Fitting a nanobody to ribosomal protein bL17

How does a binder grip a surface where exposed hydrophobic side chains sit among lysines, arginines and glutamates? It has to cover the greasy parts without stranding a charge away from water. This site on bL17, a large ribosomal subunit protein from the Patescibacteria group, poses that problem across helices, strands and loops.

Target sequence: MRHRKKKIVLDRKKAPRVALLKNLACQLILYEKIKTTAGKARVLRPLVEKLISRGKIGTLASRRLVASRLPIKSAVKKVFEVLGPRYKERPGGYLRIIKLNPRQGDGAKMALIEFV

Starting nanobody: EVQLVESGGGLVQPGGSLRLSCAASGVTFDDFISGWFRQAPGKGREFVATHLDVLGISRTNYADSVKGRFTISRDNAGNSVYLQMNSLRAEDTAVYYCLFLFLDPNRPGNVKFYWGQGTQVTVSS

This is the structural model for those sequences.
Amino acid sequence: MRHRKKKIVLDRKKAPRVALLKNLACQLILYEKIKTTAGKARVLRPLVEKLISRGKIGTLASRRLVASRLPIKSAVKKVFEVLGPRYKERPGGYLRIIKLNPRQGDGAKMALIEFV
Amino acid sequence: EVQLVESGGGLVQPGGSLRLSCAASGVTFDDFISGWFRQAPGKGREFVATHLDVLGISRTNYADSVKGRFTISRDNAGNSVYLQMNSLRAEDTAVYYCLFLFLDPNRPGNVKFYWGQGTQVTVSS
């Protein structure tokens, strides 16, 4: 009855969108460069930059926080063992966004997001 | 199975040079990140350099403290990484660790991390 409608509509639509961003964050962290829409890149940059800043700290609390945001364990590991140390002396701005030509078909504004 | 062999460390005078090597065996992935980190006495592990070879892209990154003095490179066969260290200074004294991070392009998220056991570099008069 009530919970069947709520479960089908709200959880499924919200969960796929949240999972997409979390998966994109993992891909960006693991491969250090991804192509996506400009809108997604703008949302992704501050999210991932906050995670890298946590990776510079390296406490148990910071590791638990990053692990709660990233569904892939190897991405969490890379944040603390590679990326945090790499950017330790950089105060911020670990990612850049480069405009690409609009996607053919729907004209979506595309961007490349990558670590500096 | 997977073996990392580090070499090239030692004692050198300030202004001198060393070349570190790290070879990975027992791994068949084509996409990888390799690099060098270091740990001085009483300090945490510090980034030195990485060489990224992922999805047809090659890129190097250096810590600001080593830019212009250190050069990371790899052989064309793929599984060895080198760190040429020139104009060495006392603050470069540390244990240097190589890193290999192998990525499977057919299974995103299947990542294998391998750290070397470390090689000592000492820069002293």

Structures and effects on binding all come from computer prediction, so they are plausible estimates and not measurements. Numbering runs sequentially along each chain, without an antibody scheme. Every swap is in the binder, and each variant is compared with the template, the best design so far.

What does p.Ile33Arg/p.Ile57Ser do? It brings a large predicted loss. Ile33 in CDR1 only grazes the target's Leu30, Glu32 and Lys78, while Ile57 in CDR2 rests against its Lys33. The variant cannot be placed reliably, and either the new charge or the lost hydrophobic contact could be responsible.

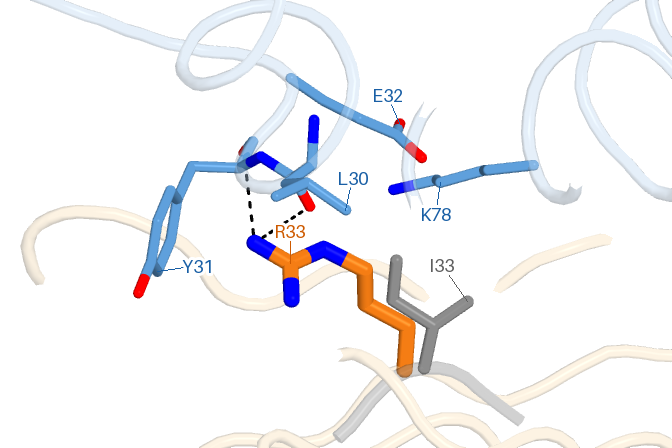
The p.Ile33Arg swap near target Leu30, Tyr31, Glu32 and Lys78, with the old side chain gray, the new one orange and target residues blue. In every panel, a dashed line is a polar contact in that particular model; the discussion ignores those that don't recur across predictions.

How does p.Arg59His/p.Phe113Gly fare? The predicted loss is large. Arg59 in CDR2, though close to the target's like-charged Arg96, forms a salt bridge with Glu114 and a hydrogen bond to the Phe115 backbone. Phe113 in CDR3 covers target Ser74, Lys77 and Lys78. Shortening both side chains leaves no dependable binding arrangement.

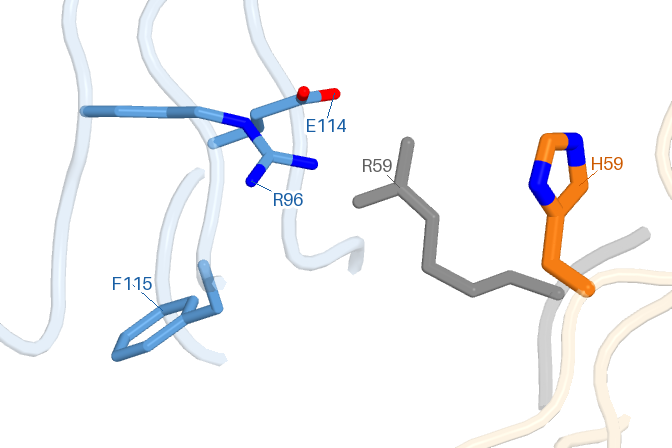
The p.Arg59His swap, overlaid on the template's pose, beside target Arg96, Glu114 and Phe115.

What comes of p.Asp104Asn/p.Gly109Leu, both in CDR3? A predicted gain makes this the template. Asp104 hardly reaches target Tyr31, whereas Asn104 makes a backbone hydrogen bond to it, and binder Pro108 now meets it too. Leu109 trades glycine's backbone bond to target Ser74 for contact with Cys26, Gln27 and Ile72. Covering that patch plausibly helps, though neither swap is tested alone.

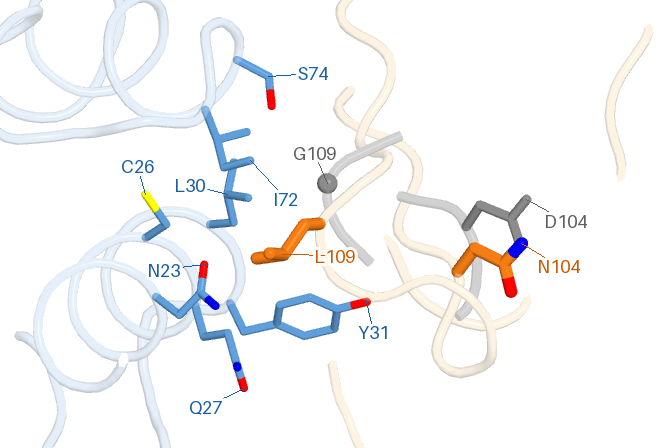
The p.Asp104Asn/p.Gly109Leu swaps among target Cys26, Gln27, Tyr31, Ile72 and Ser74.

What happens with p.Leu103Ile? A large loss is predicted. Leu103 in CDR3 lies against target Tyr31, but with its isomer the binder finds no convincing position. Isoleucine branches right beside the backbone, which may disturb the loop's shape.

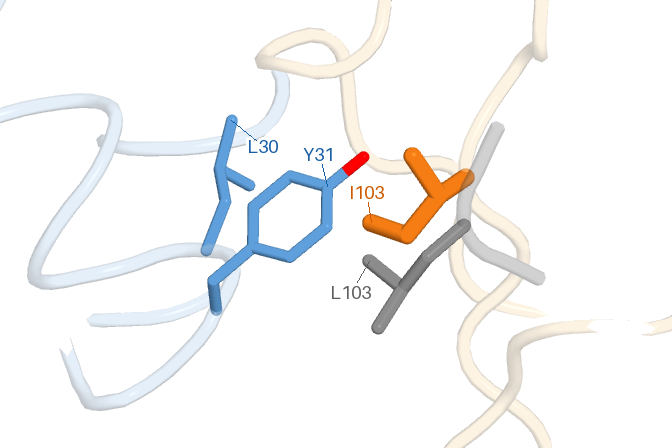
The p.Leu103Ile swap, overlaid on the template's pose, near target Leu30 and Tyr31.

And p.Leu109Phe? It yields a predicted gain and becomes the template. The ring keeps leucine's contacts with target Cys26, Gln27 and Ile72 and extends to Asn23. A broader nonpolar face probably covers this patch more fully.

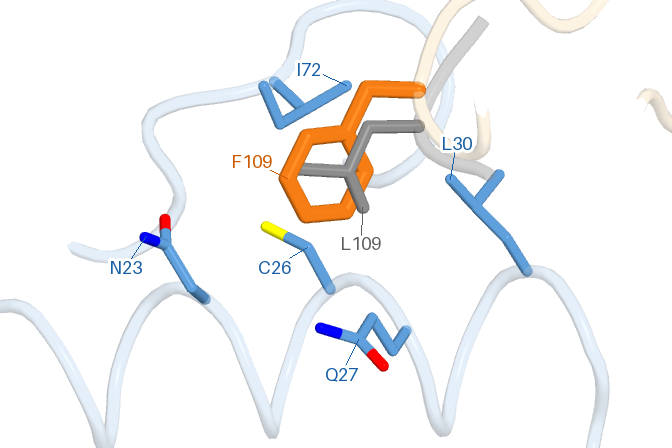
The p.Leu109Phe swap beside target Asn23, Cys26, Gln27 and Ile72.

What follows from p.Phe113His? The result is a large predicted loss. Phe113 here lies across target Lys77, Lys78 and Val82, and with histidine the complex is uncertain. Lysines have long hydrocarbon stems, which likely suit a greasy ring better than a smaller, polar one.

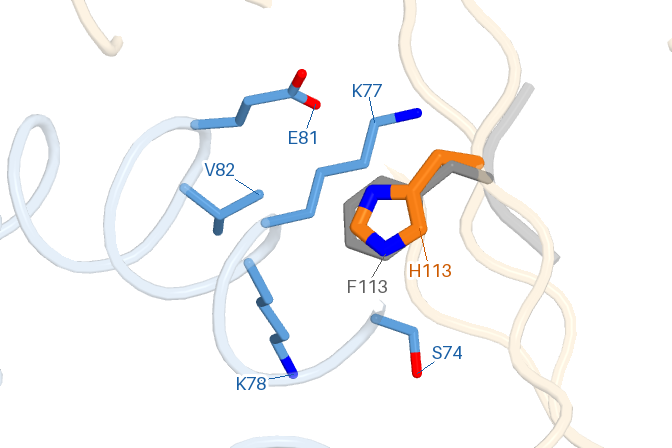
The p.Phe113His swap near target Lys77, Lys78 and Val82.

How does CDR3 take p.Pro105Gly/p.Val111Leu? It suffers a large predicted loss. Leu111 keeps valine's contact with target Leu30 and adds Lys78 and a backbone hydrogen bond to Ser74. However, Gly105 drops proline's faint touch on target Tyr31, and binder Pro108 leaves that ring too. A looser or displaced loop may outweigh the added contacts.

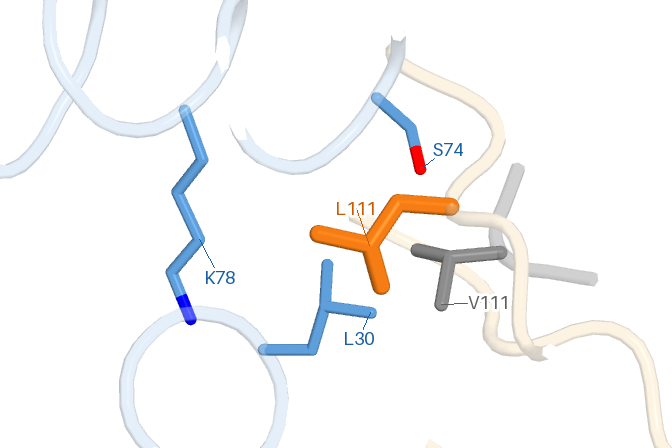
The p.Val111Leu swap beside target Leu30, Ser74 and Lys78.

What is the effect of p.Phe109Tyr/p.Val111Thr? This is a predicted loss. Tyr109 keeps target Ile72 but gives up Asn23, Cys26 and Gln27, while residue 111 moves from target Leu30 to Ser74. Binder Pro108 shifts from Tyr31 to Ile72, and Leu103 and Pro105 pick up Leu30 and Tyr31 respectively. Both swaps add a hydroxyl, which may fit poorly on this partly greasy surface.

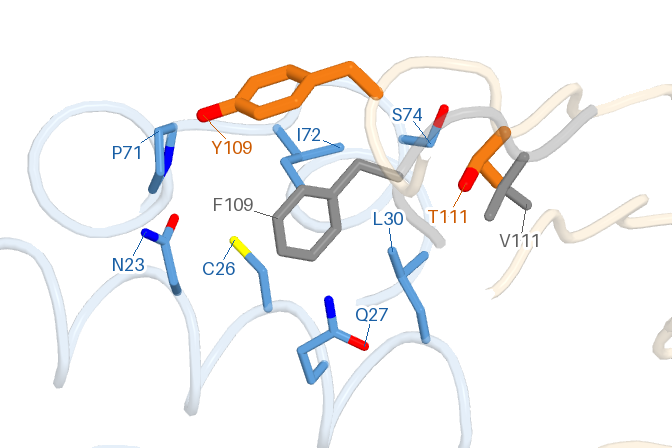
The p.Phe109Tyr/p.Val111Thr swaps among target Cys26, Gln27, Leu30, Ile72 and Ser74.

Where does p.Ile33Leu lead? Predicted binding is essentially unchanged, and the template stays. Ile33 now rests on target Glu32, whereas leucine only brushes Glu32, Lys78 and Arg86. Binder Pro108 gains a backbone hydrogen bond to Tyr31 and Arg59 loses its salt bridge to Glu114, changes that may offset each other.

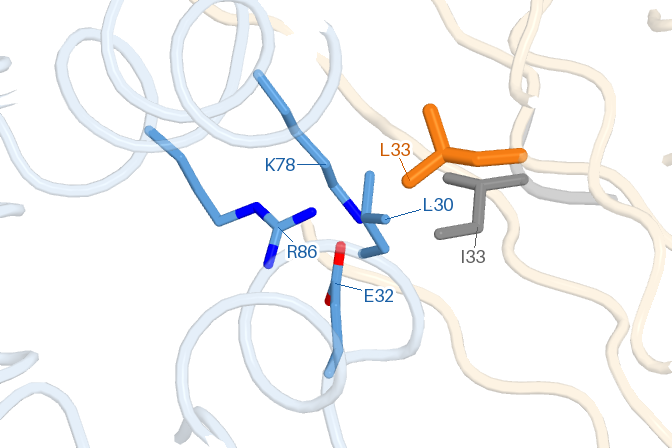
The p.Ile33Leu swap near target Glu32, Lys78 and Arg86.

What about p.Arg59Trp? The prediction is a large loss. Tryptophan leans on target Lys33 but forfeits arginine's links to Glu114 and the Phe115 backbone, although binder Pro108 gains a backbone bond to Tyr31. This spot seems to need a long, flexible hydrogen-bond donor, even with target Arg96 nearby.

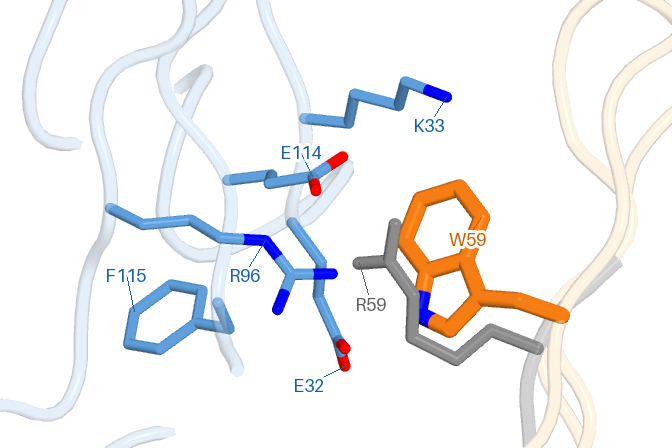
The p.Arg59Trp swap among target Lys33, Arg96, Glu114 and Phe115.

How does p.Leu52Ile/p.Phe113Met compare? It gives a predicted loss. Residue 52 in CDR2 still meets target Glu32, and Met113 touches Lys77, Lys78 and Val82 just as phenylalanine does. The contacts do not explain the result.

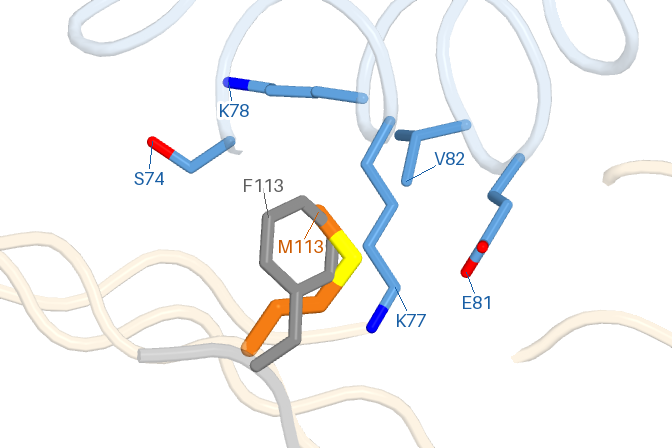
The p.Phe113Met swap beside target Lys77, Lys78 and Val82.

What does p.Arg59Asn/p.Leu101Pro bring? A large predicted loss, with no trustworthy placement of the binder. Asparagine is probably too short for arginine's bonds to target Glu114 and Phe115. Proline replaces a CDR3 leucine lying on target Lys78 and also constrains the backbone, so either swap could do the damage.

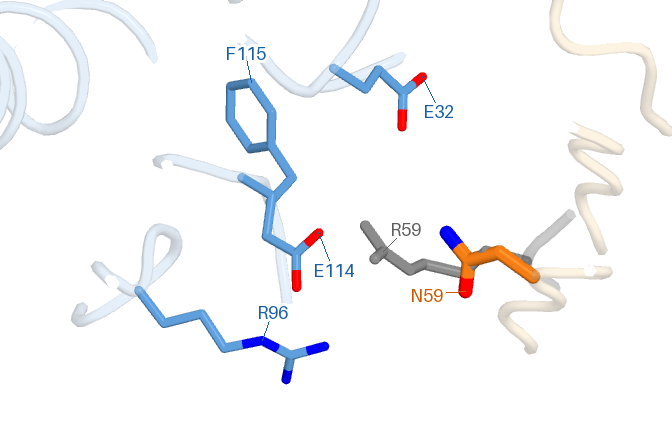
The p.Arg59Asn swap, overlaid on the template's pose, near target Arg96, Glu114 and Phe115.

What does p.Leu101Phe do? It too carries a large predicted loss. Both side chains contact target Lys78, so the contacts offer no explanation, though the ring may be too bulky here.

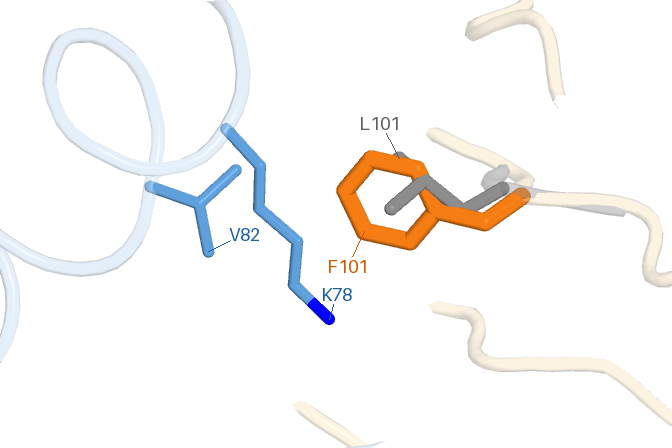
The p.Leu101Phe swap beside target Lys78 and Val82.

How does p.Ile57Phe turn out? It is a predicted gain and is carried forward. Phenylalanine stays on target Lys33, where an aromatic face can cover the stem and attract the positive tip. Binder Leu55 also reaches target Tyr31. Arg59 loses its salt bridge to Glu114, suggesting that this pairing is dispensable.

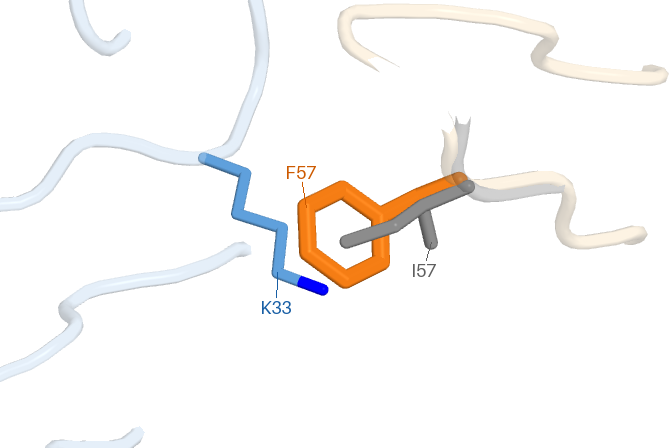
The p.Ile57Phe swap beside target Lys33.

What results from p.Val54Leu/p.Phe113Lys? The predicted loss is large, and the binder's placement is unresolved. In the template, Val54 of CDR2 touches target Tyr31, and Phe113 covers Ser74, Lys77 and Lys78. A lysine facing those lysines would likely be repelled, but the bulkier residue 54 may contribute too.

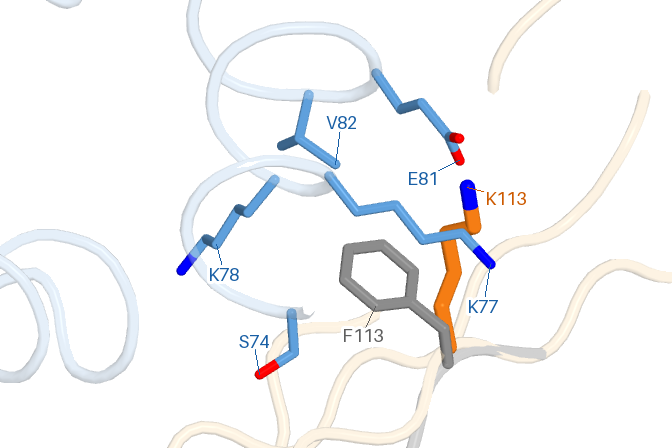
The p.Phe113Lys swap, overlaid on the template's pose, near target Ser74, Lys77 and Lys78.

And p.Phe57Trp/p.Leu103Arg? A gain is predicted, and the pair enters the template. Trp57 offers target Lys33 a larger ring, while Arg103, unbranched near the backbone, stays against Tyr31. Each could pair a cation with an aromatic face, but their shares cannot be separated. Binder Phe109 gains a backbone hydrogen bond to Ser74, while Leu55 and Asn104 let go of Tyr31 and Val111 leaves Ser74.

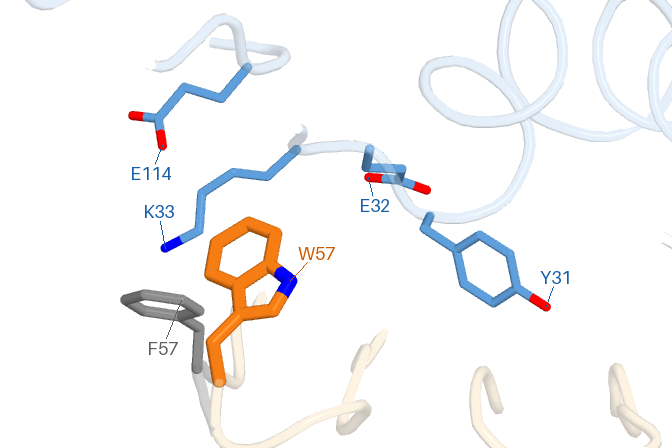
The p.Phe57Trp swap near target Tyr31, Glu32 and Lys33.

What happens with p.Phe32Leu/p.Leu52Met? The outcome is a large predicted loss. Residue 32 in CDR1 still touches target Tyr31, and Met52 adds Tyr31 to leucine's contact with Glu32. The contacts leave this unexplained, though the missing ring might matter.

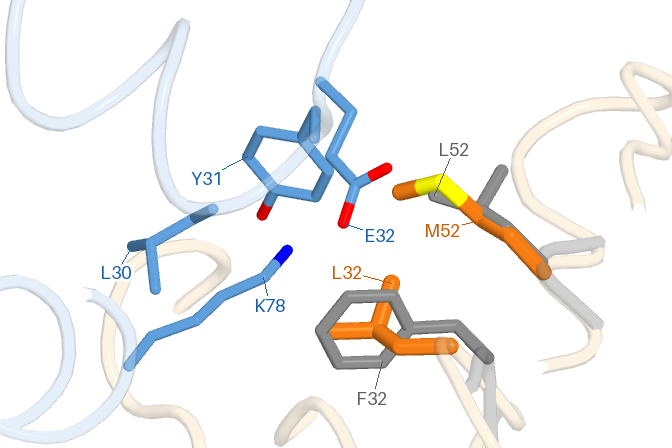
The p.Phe32Leu/p.Leu52Met swaps near target Tyr31 and Glu32.

The best design overall carries p.Ile57Trp/p.Leu103Arg/p.Asp104Asn/p.Gly109Phe. It has a confidently modelled interface and shows a large predicted gain over the starting nanobody.

Final sequence: EVQLVESGGGLVQPGGSLRLSCAASGVTFDDFISGWFRQAPGKGREFVATHLDVLGWSRTNYADSVKGRFTISRDNAGNSVYLQMNSLRAEDTAVYYCLFLFRNPNRPFNVKFYWGQGTQVTVSS

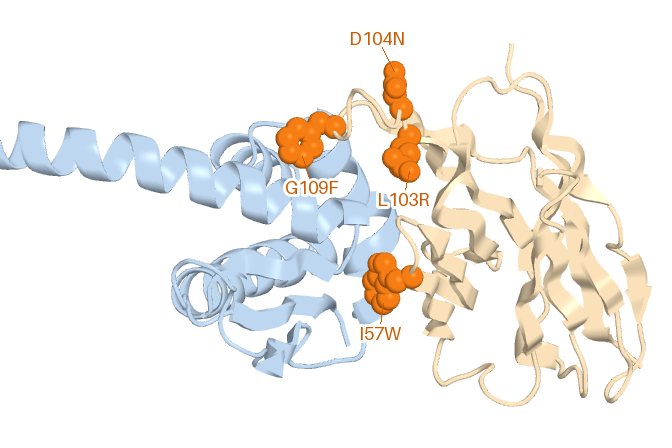
The final complex, with the target pale blue, the binder pale orange and side chains that differ from the start as orange spheres.

For this target, the predictions favor aromatic binder residues at three places: phenylalanine at 109 over target Cys26, Gln27, Leu30 and Ile72, phenylalanine at 113 across Lys77 and Lys78, and tryptophan or phenylalanine at 57 against Lys33. They favor arginine at 59, which in the final model hydrogen-bonds to the backbone of target Phe115 and Val116, and leucine at 101 on Lys78.

Target Tyr31 is surrounded by binder Phe32, Val54, Arg103 and Pro108, while Leu52 meets Glu32 and Val111 meets Leu30. The framework contributes without having been varied at these positions: Phe37 and Phe47 cover the target's Val82, Pro85 and Arg86 between them, and Asn61 and Trp115 hydrogen-bond to Val116 and Glu81 respectively.

The predictions disfavor histidine at 113, isoleucine at 103 and bulky rings at 59 or 101. Less certainly, since the swaps come in pairs, they disfavor a positive charge at 113, hydroxyls at 109 and 111, and glycine in place of Pro105.